The target is a pyridoxamine 5'-phosphate oxidase family protein from Streptomyces: MSQNNAFRALDRQECLRLLAKVPVGRVVYTRQALPAVLPVNFSLDMDASVLLRTSAGSDLVRAVDGVVVAFEADEIHAATESGWSVVVTGRAQVITDPVEHERLSRTGPRSWMPVRDAVFIRIEAEMVTGREITGTPGQG

The starting design was a 94-residue minibinder: GLSEPEKGVRDMFIDLLRENRDVFSKNPGAVDEAIRAAQAGEAREAMKAIIEELKRLAAQVGDPELLARTRDTLSRTENGLLLFDAYAERNREQ

Predicted structure:
């Protein structure tokens, strides 16, 4: 365990910039009293909230409305032992307002798989924490 | 052309301006010009112009509630520009 490979803490703007570089993250939530982790496509709103697109029948929809959840995204390069990880923690809201739903249908996240009866979830960016993992030069 | 995430930021910016038109009541032409420019493919420049206008307006606002909304609109537009540039970079890497 190298103490010299400490994570560098990232500020909010660095975290937002990094989150914008990847199309998939993970929602961490509680389902039936157990921890659950679900990979999801996402995008960012201008207030830094995380926007998810899912299906109306998803367990996620039922489990997270009004509840504080975490969202994590990362990019890790194993060969250089480098990368970054960002966690957004905040209250999730299932979007039910028809006007907002229409806007998100135009501007929100795209799913890599076709989604019928799309439902959008917003995770408020109440806390954003990020860490950069700096690789060791010359490790080859 | 713009990638889908870039189009998303453009459209969110336009919506932000429409929802906060009263913030610009002393210069309503700035909103109309920014929306037109964003729709014409100049969203990045429109966001930069709105950032400068919001800084100017915030210096003039006495009402605390309107000032808070002006600063919130500024912060969101600054985030918008940051996201637009990040998504543009991602698009070039693909």

The binder's helices 1 (including positions 4–19) and 4 (including 76–93) lay across the target's L44, D45 and M46. On one side were the target's helical Q13, L16, R17, A20 and K21, and on the other its R103, R106 and T107. Swaps are always in the binder. All structures, and every gain, loss or tie described here, were computed rather than measured.

## Candidate 1

L82→Y replaced a leucine resting against target Q13, L16 and R17. Predicted binding was much weaker. Tyrosine kept Q13 and R17 but lost target L16, suggesting that the ring fitted this patch less well than a branched aliphatic chain.

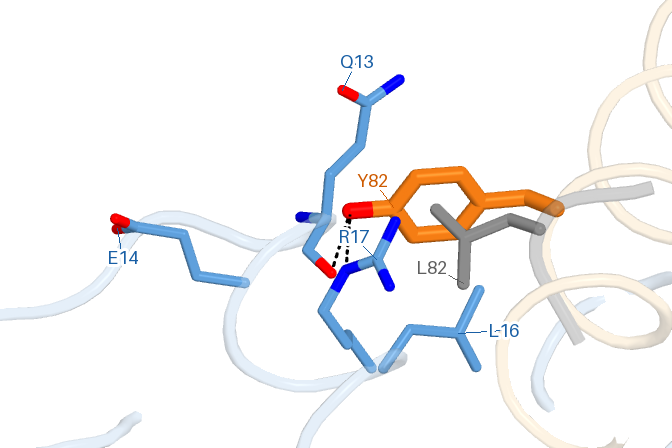
L82→Y by target Q13, L16 and R17, with the old side chain gray, the new one orange and target residues blue. Each close-up shows one of several predicted models, with close polar atoms joined by dashes; the text counts only contacts that most of the models share.

## Candidate 2

M12→S/R90→D changed a methionine lying on target D45 and M46, and an arginine that touched target K21 and hydrogen-bonded to the A20 and V22 backbone. Computed binding went down. Serine kept M46 and bonded to target R103, while aspartate only grazed K21. Both probably lacked reach, though their effects were not separated.

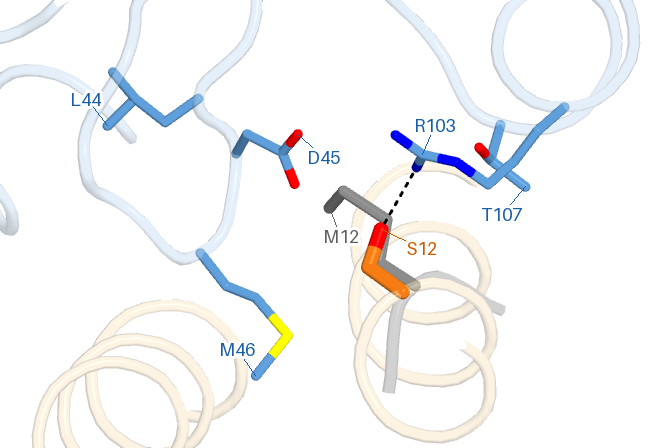
M12→S near target D45, M46 and R103.

## Candidate 3

L83→F/R90→S altered the leucine on target L44 and the arginine holding the target's A20–V22 backbone. The pair was predicted to be tolerated and was not kept. Serine gave up those hydrogen bonds, but phenylalanine touched both target L16 and L44, so extra hydrophobic contact may have offset the loss.

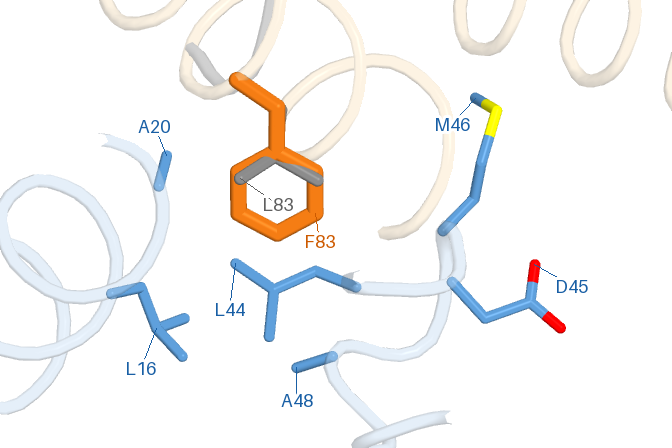
L83→F near target L16 and L44.

## Candidate 4

G80→R/L82→A replaced a glycine just brushing target M46 and the leucine on target Q13, L16 and R17. The modelled interaction got far weaker, and the binder could not be placed reliably. Arginine may have crowded the interface, or alanine may have left a gap.

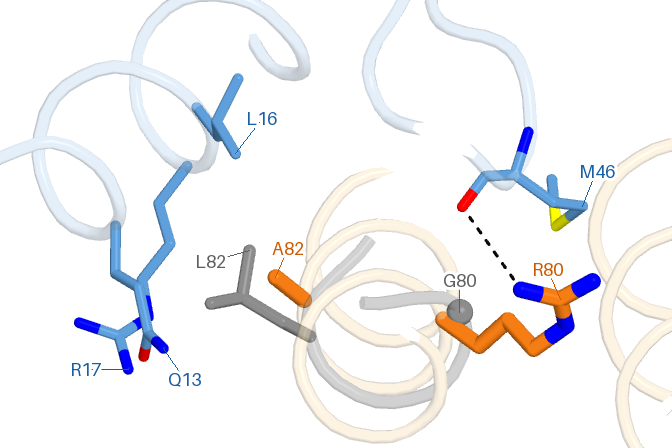
G80→R/L82→A with target Q13, L16, R17 and M46.

## Candidate 5

L16→K/Y87→I changed the binder's leucine on target M46 and a tyrosine that lay on target A20 and bonded to the L44 backbone. The combination was predicted to be damaging. Lysine found no lasting partner and isoleucine scarcely reached A20. Binder R90 also traded two backbone hydrogen bonds for one, so the cost may have been spread over several positions.

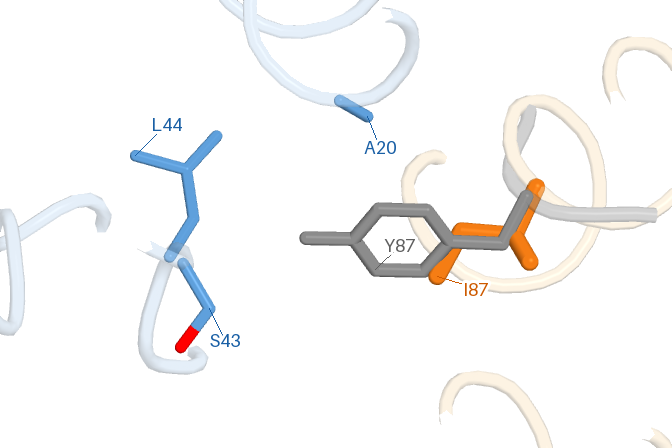
Y87→I near target A20 and L44.

## Candidate 6

Y87→K changed only the tyrosine spanning target A20 and L44. Predicted binding was stronger, and this became the working design. Lysine hydrogen-bonded to the A20 backbone, while binder E89 and R90 gained contacts with target K21 and binder R76 reached target D47. Helix 1 lost some packing around target M46. A flexible donor at 87 may have let helix 4 settle more favorably.

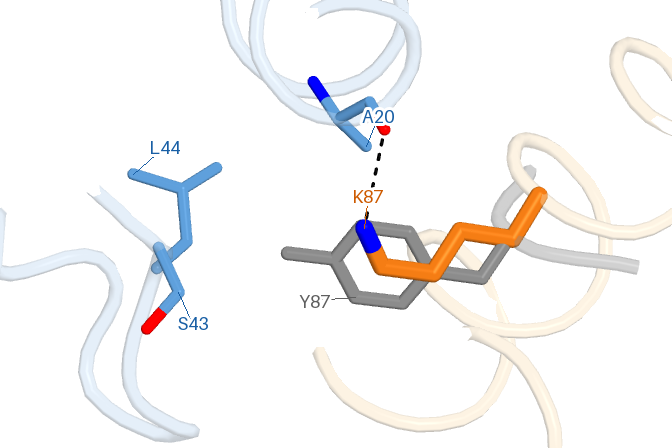
Y87→K near target A20, S43 and L44.

## Candidate 7

D15→V/R90→Y removed two salt bridges: aspartate's with target R106, and arginine's with target E75 in the working design. The old residues also touched target R103 and K21, respectively. Computed binding fell sharply. Neither replacement held a contact, probably because uncharged side chains offered these charged partners little.

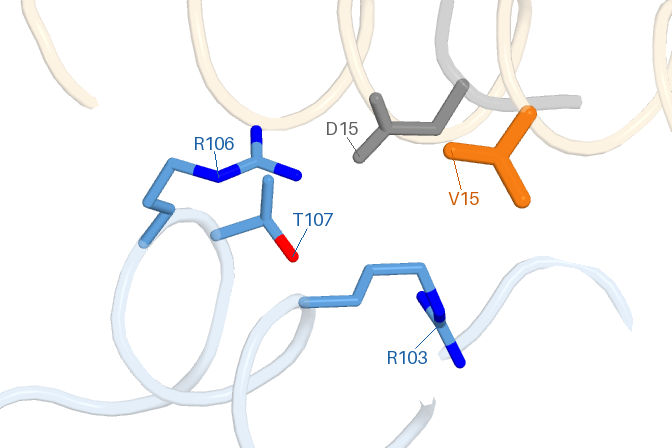
D15→V near target R103, R106 and T107.

## Candidate 8

T77→E replaced a threonine that only skimmed target M46. The swap was predicted to be severely damaging. Glutamate made no stable contact, and the binder shifted, losing links to target R103, D47 and K21. Added charge near the acidic D45 and D47 might be responsible, but the contacts do not establish why.

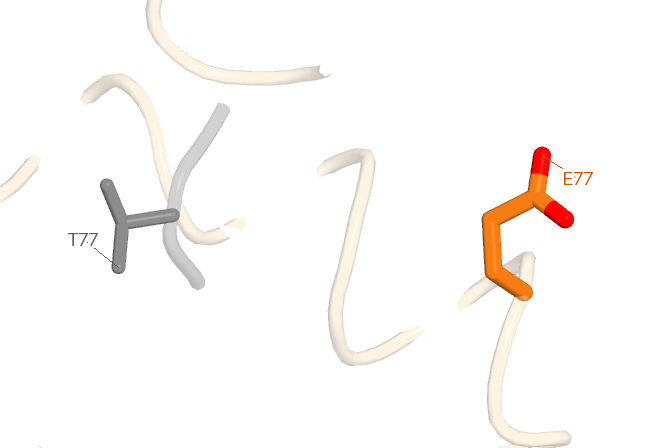
T77→E with the old binder laid onto the new pose, and no target residue close enough to draw.

## Candidate 9

M12→F/G80→M changed the methionine now lying on target M46 and T107, and the glycine beside M46. Predicted binding was far weaker, with no dependable pose. Both swaps added bulk around M46, so crowding at either position is plausible.

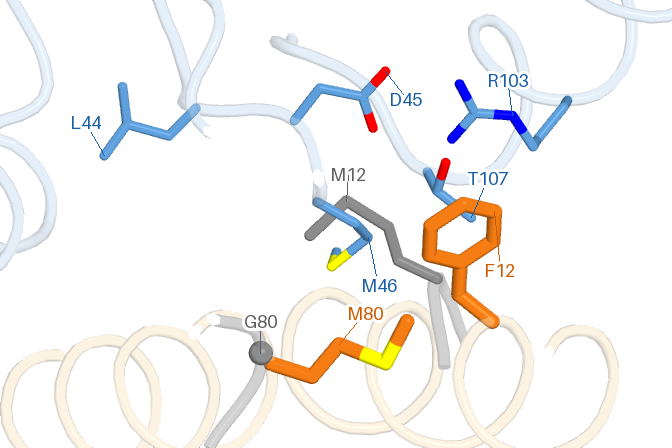
M12→F/G80→M around target M46 and T107.

## Candidate 10

L83→Q/A86→R replaced the leucine on target L44 and an alanine against target R17. The modelled interaction weakened greatly, leaving the binder's placement uncertain. Glutamine would bring polarity to a hydrophobic contact, and arginine would put bulk and like charge beside R17. Either could have been at fault.

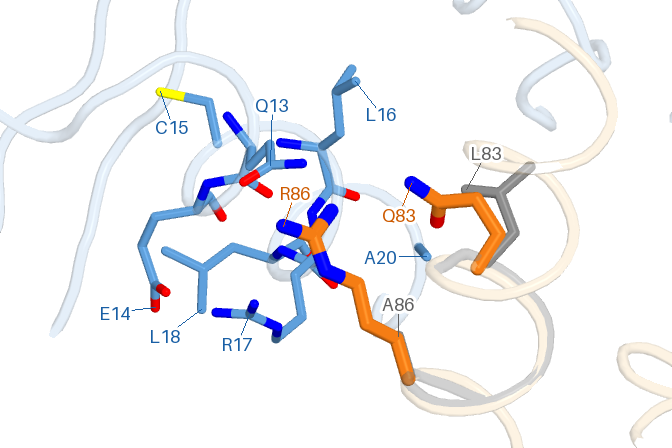
L83→Q/A86→R laid onto the earlier design's pose, near target L16, R17 and A20.

## Candidate 11

M12→R exchanged the methionine on target M46 and T107. Computed binding went down. Arginine kept both contacts and formed a salt bridge with target D45, but it also sat close to target R103. That repulsion may have outweighed the new ion pair.

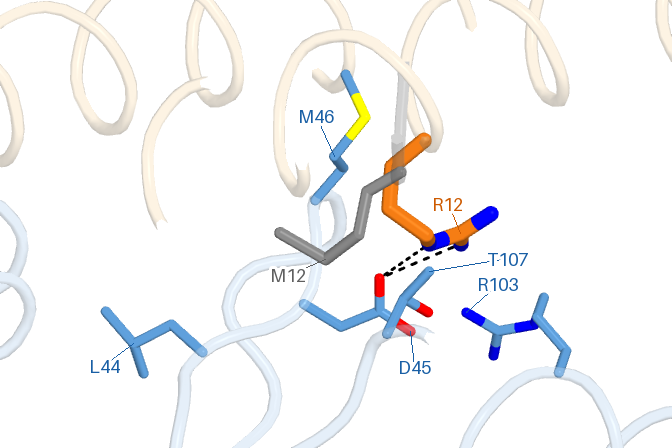
M12→R among target D45, M46, R103 and T107.

## Candidate 12

M12→S/R90→D was applied again, now where methionine touched target M46 and T107 and arginine engaged target K21 and E75. Predicted binding was much weaker. Serine retained only M46, aspartate hardly met K21, and binder E89 and E93 lost contacts with K21 too. A third acid here may have unsettled the network, though serine could share the blame.

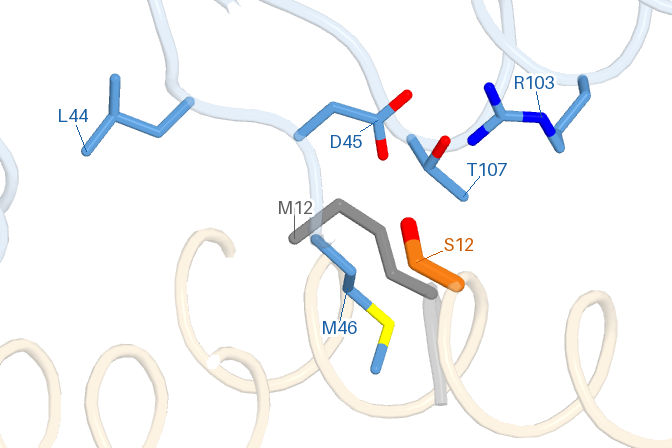
M12→S near target M46, R103 and T107.

## Candidate 13

R76→Q replaced an arginine lying against target M46 and D47. Computed binding was essentially unchanged, and the working design stayed. Glutamine kept both contacts, although binder E19 lost its salt bridge with target R103. Packing apparently mattered more than charge at 76.

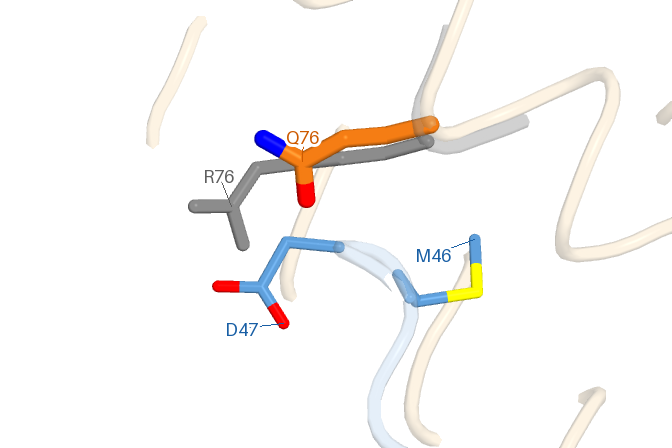
R76→Q beside target M46 and D47.

## Candidate 14

E93→T changed a glutamate paired with target K21. The modelled interaction became much weaker. Threonine made no lasting contact, and binder E89 stopped packing on K21, although binder A86 now touched it. The long acidic side chain probably helped anchor the end of helix 4.

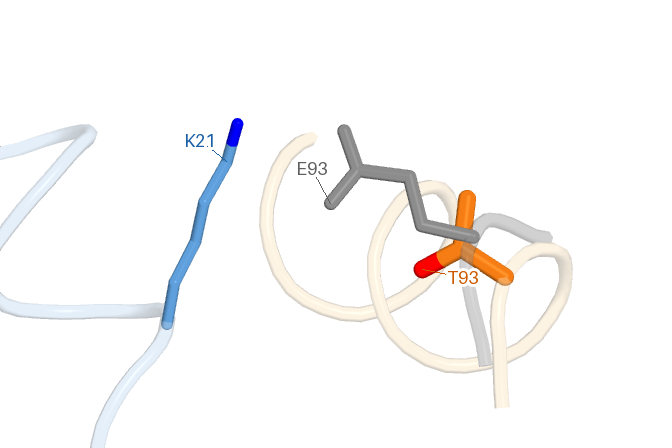
E93→T near target K21.

## Candidate 15

G62→D/K87→Y changed a loop glycine with no regular target contact and the lysine bonded to the target's A20 backbone. Computed binding dropped. Aspartate stayed unengaged, while tyrosine lay on A20 without that bond. Some helix 1 packing returned, but binder E89 and R90 lost contacts with target K21. This largely reversed candidate 6, pointing to position 87 as the likelier cause.

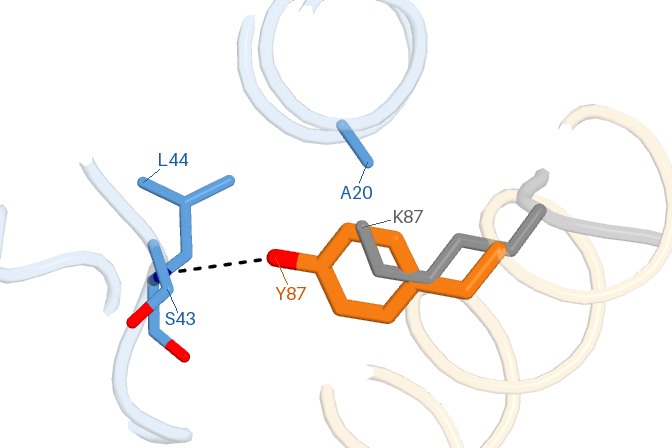
K87→Y near target A20, S43 and L44.

## Candidate 16

G8→K/R76→K replaced a helix 1 glycine that had no stable partner and the arginine on target M46 and D47. The pair was predicted to be advantageous and was carried forward. Binder K8 lay on target T107 and hydrogen-bonded to the G108 backbone, despite the like charge of target R110 nearby. Binder K76 kept the arginine's contacts, and binder M12 regained target D45, while the E19 bridge to target R103 disappeared. The new contacts at 8 could explain the gain, but neither swap was tested alone.

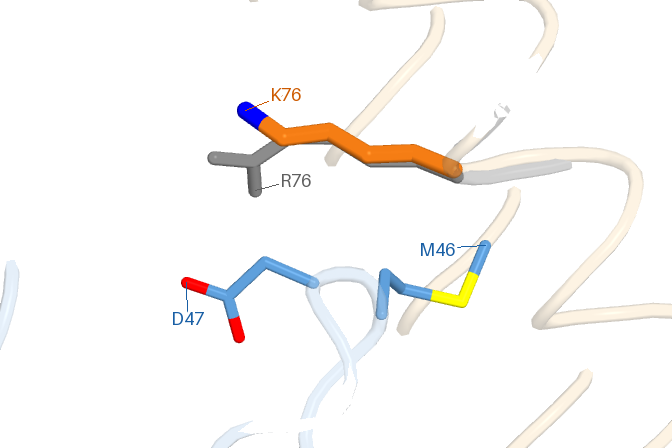
R76→K beside target M46 and D47.

## The design and the site

The best design overall carried G8→K/R76→K/Y87→K, with a confidently modelled interface and far stronger predicted binding than the start: GLSEPEKKVRDMFIDLLRENRDVFSKNPGAVDEAIRAAQAGEAREAMKAIIEELKRLAAQVGDPELLARTRDTLSKTENGLLLFDAKAERNREQ

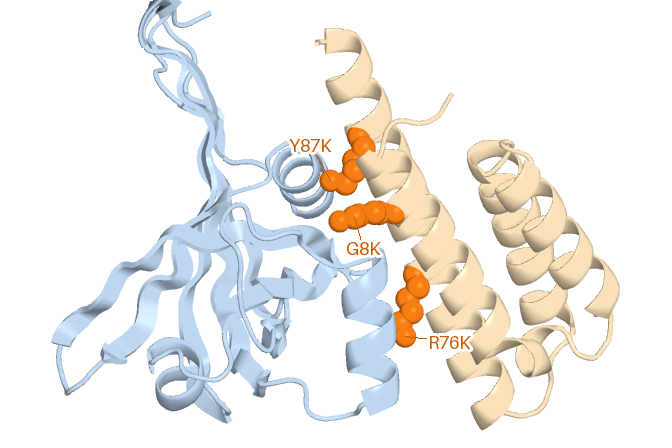
The final complex, with the target pale blue, the binder pale orange and side chains that differ from the start as orange spheres.

The predictions favor an uncharged, hydrophobic center: binder M12 on target M46 and T107, L82 on target Q13, L16 and R17, and L83, or possibly phenylalanine, on target L44. Binder N79 held the M46 backbone but was never varied. Position 76 accepted long polar side chains, charged or neutral.

Around that center, they favor lysine at 87 and probably at 8, donating hydrogen bonds to the target backbone. They also favor complementary charges: binder E89 and E93 at target K21, R90 at target E75, and D15 at target R106. The evidence for E93 was the most direct, while serine at 90 was tolerated alongside F83 in the starting design.

The predictions argue against tyrosine at 82, arginine at 12, glutamate at 77 and threonine at 93. Less certainly, since these came only in pairs, they discourage serine at 12, bulk at 80, glutamine at 83, arginine at 86 and aspartate at 90.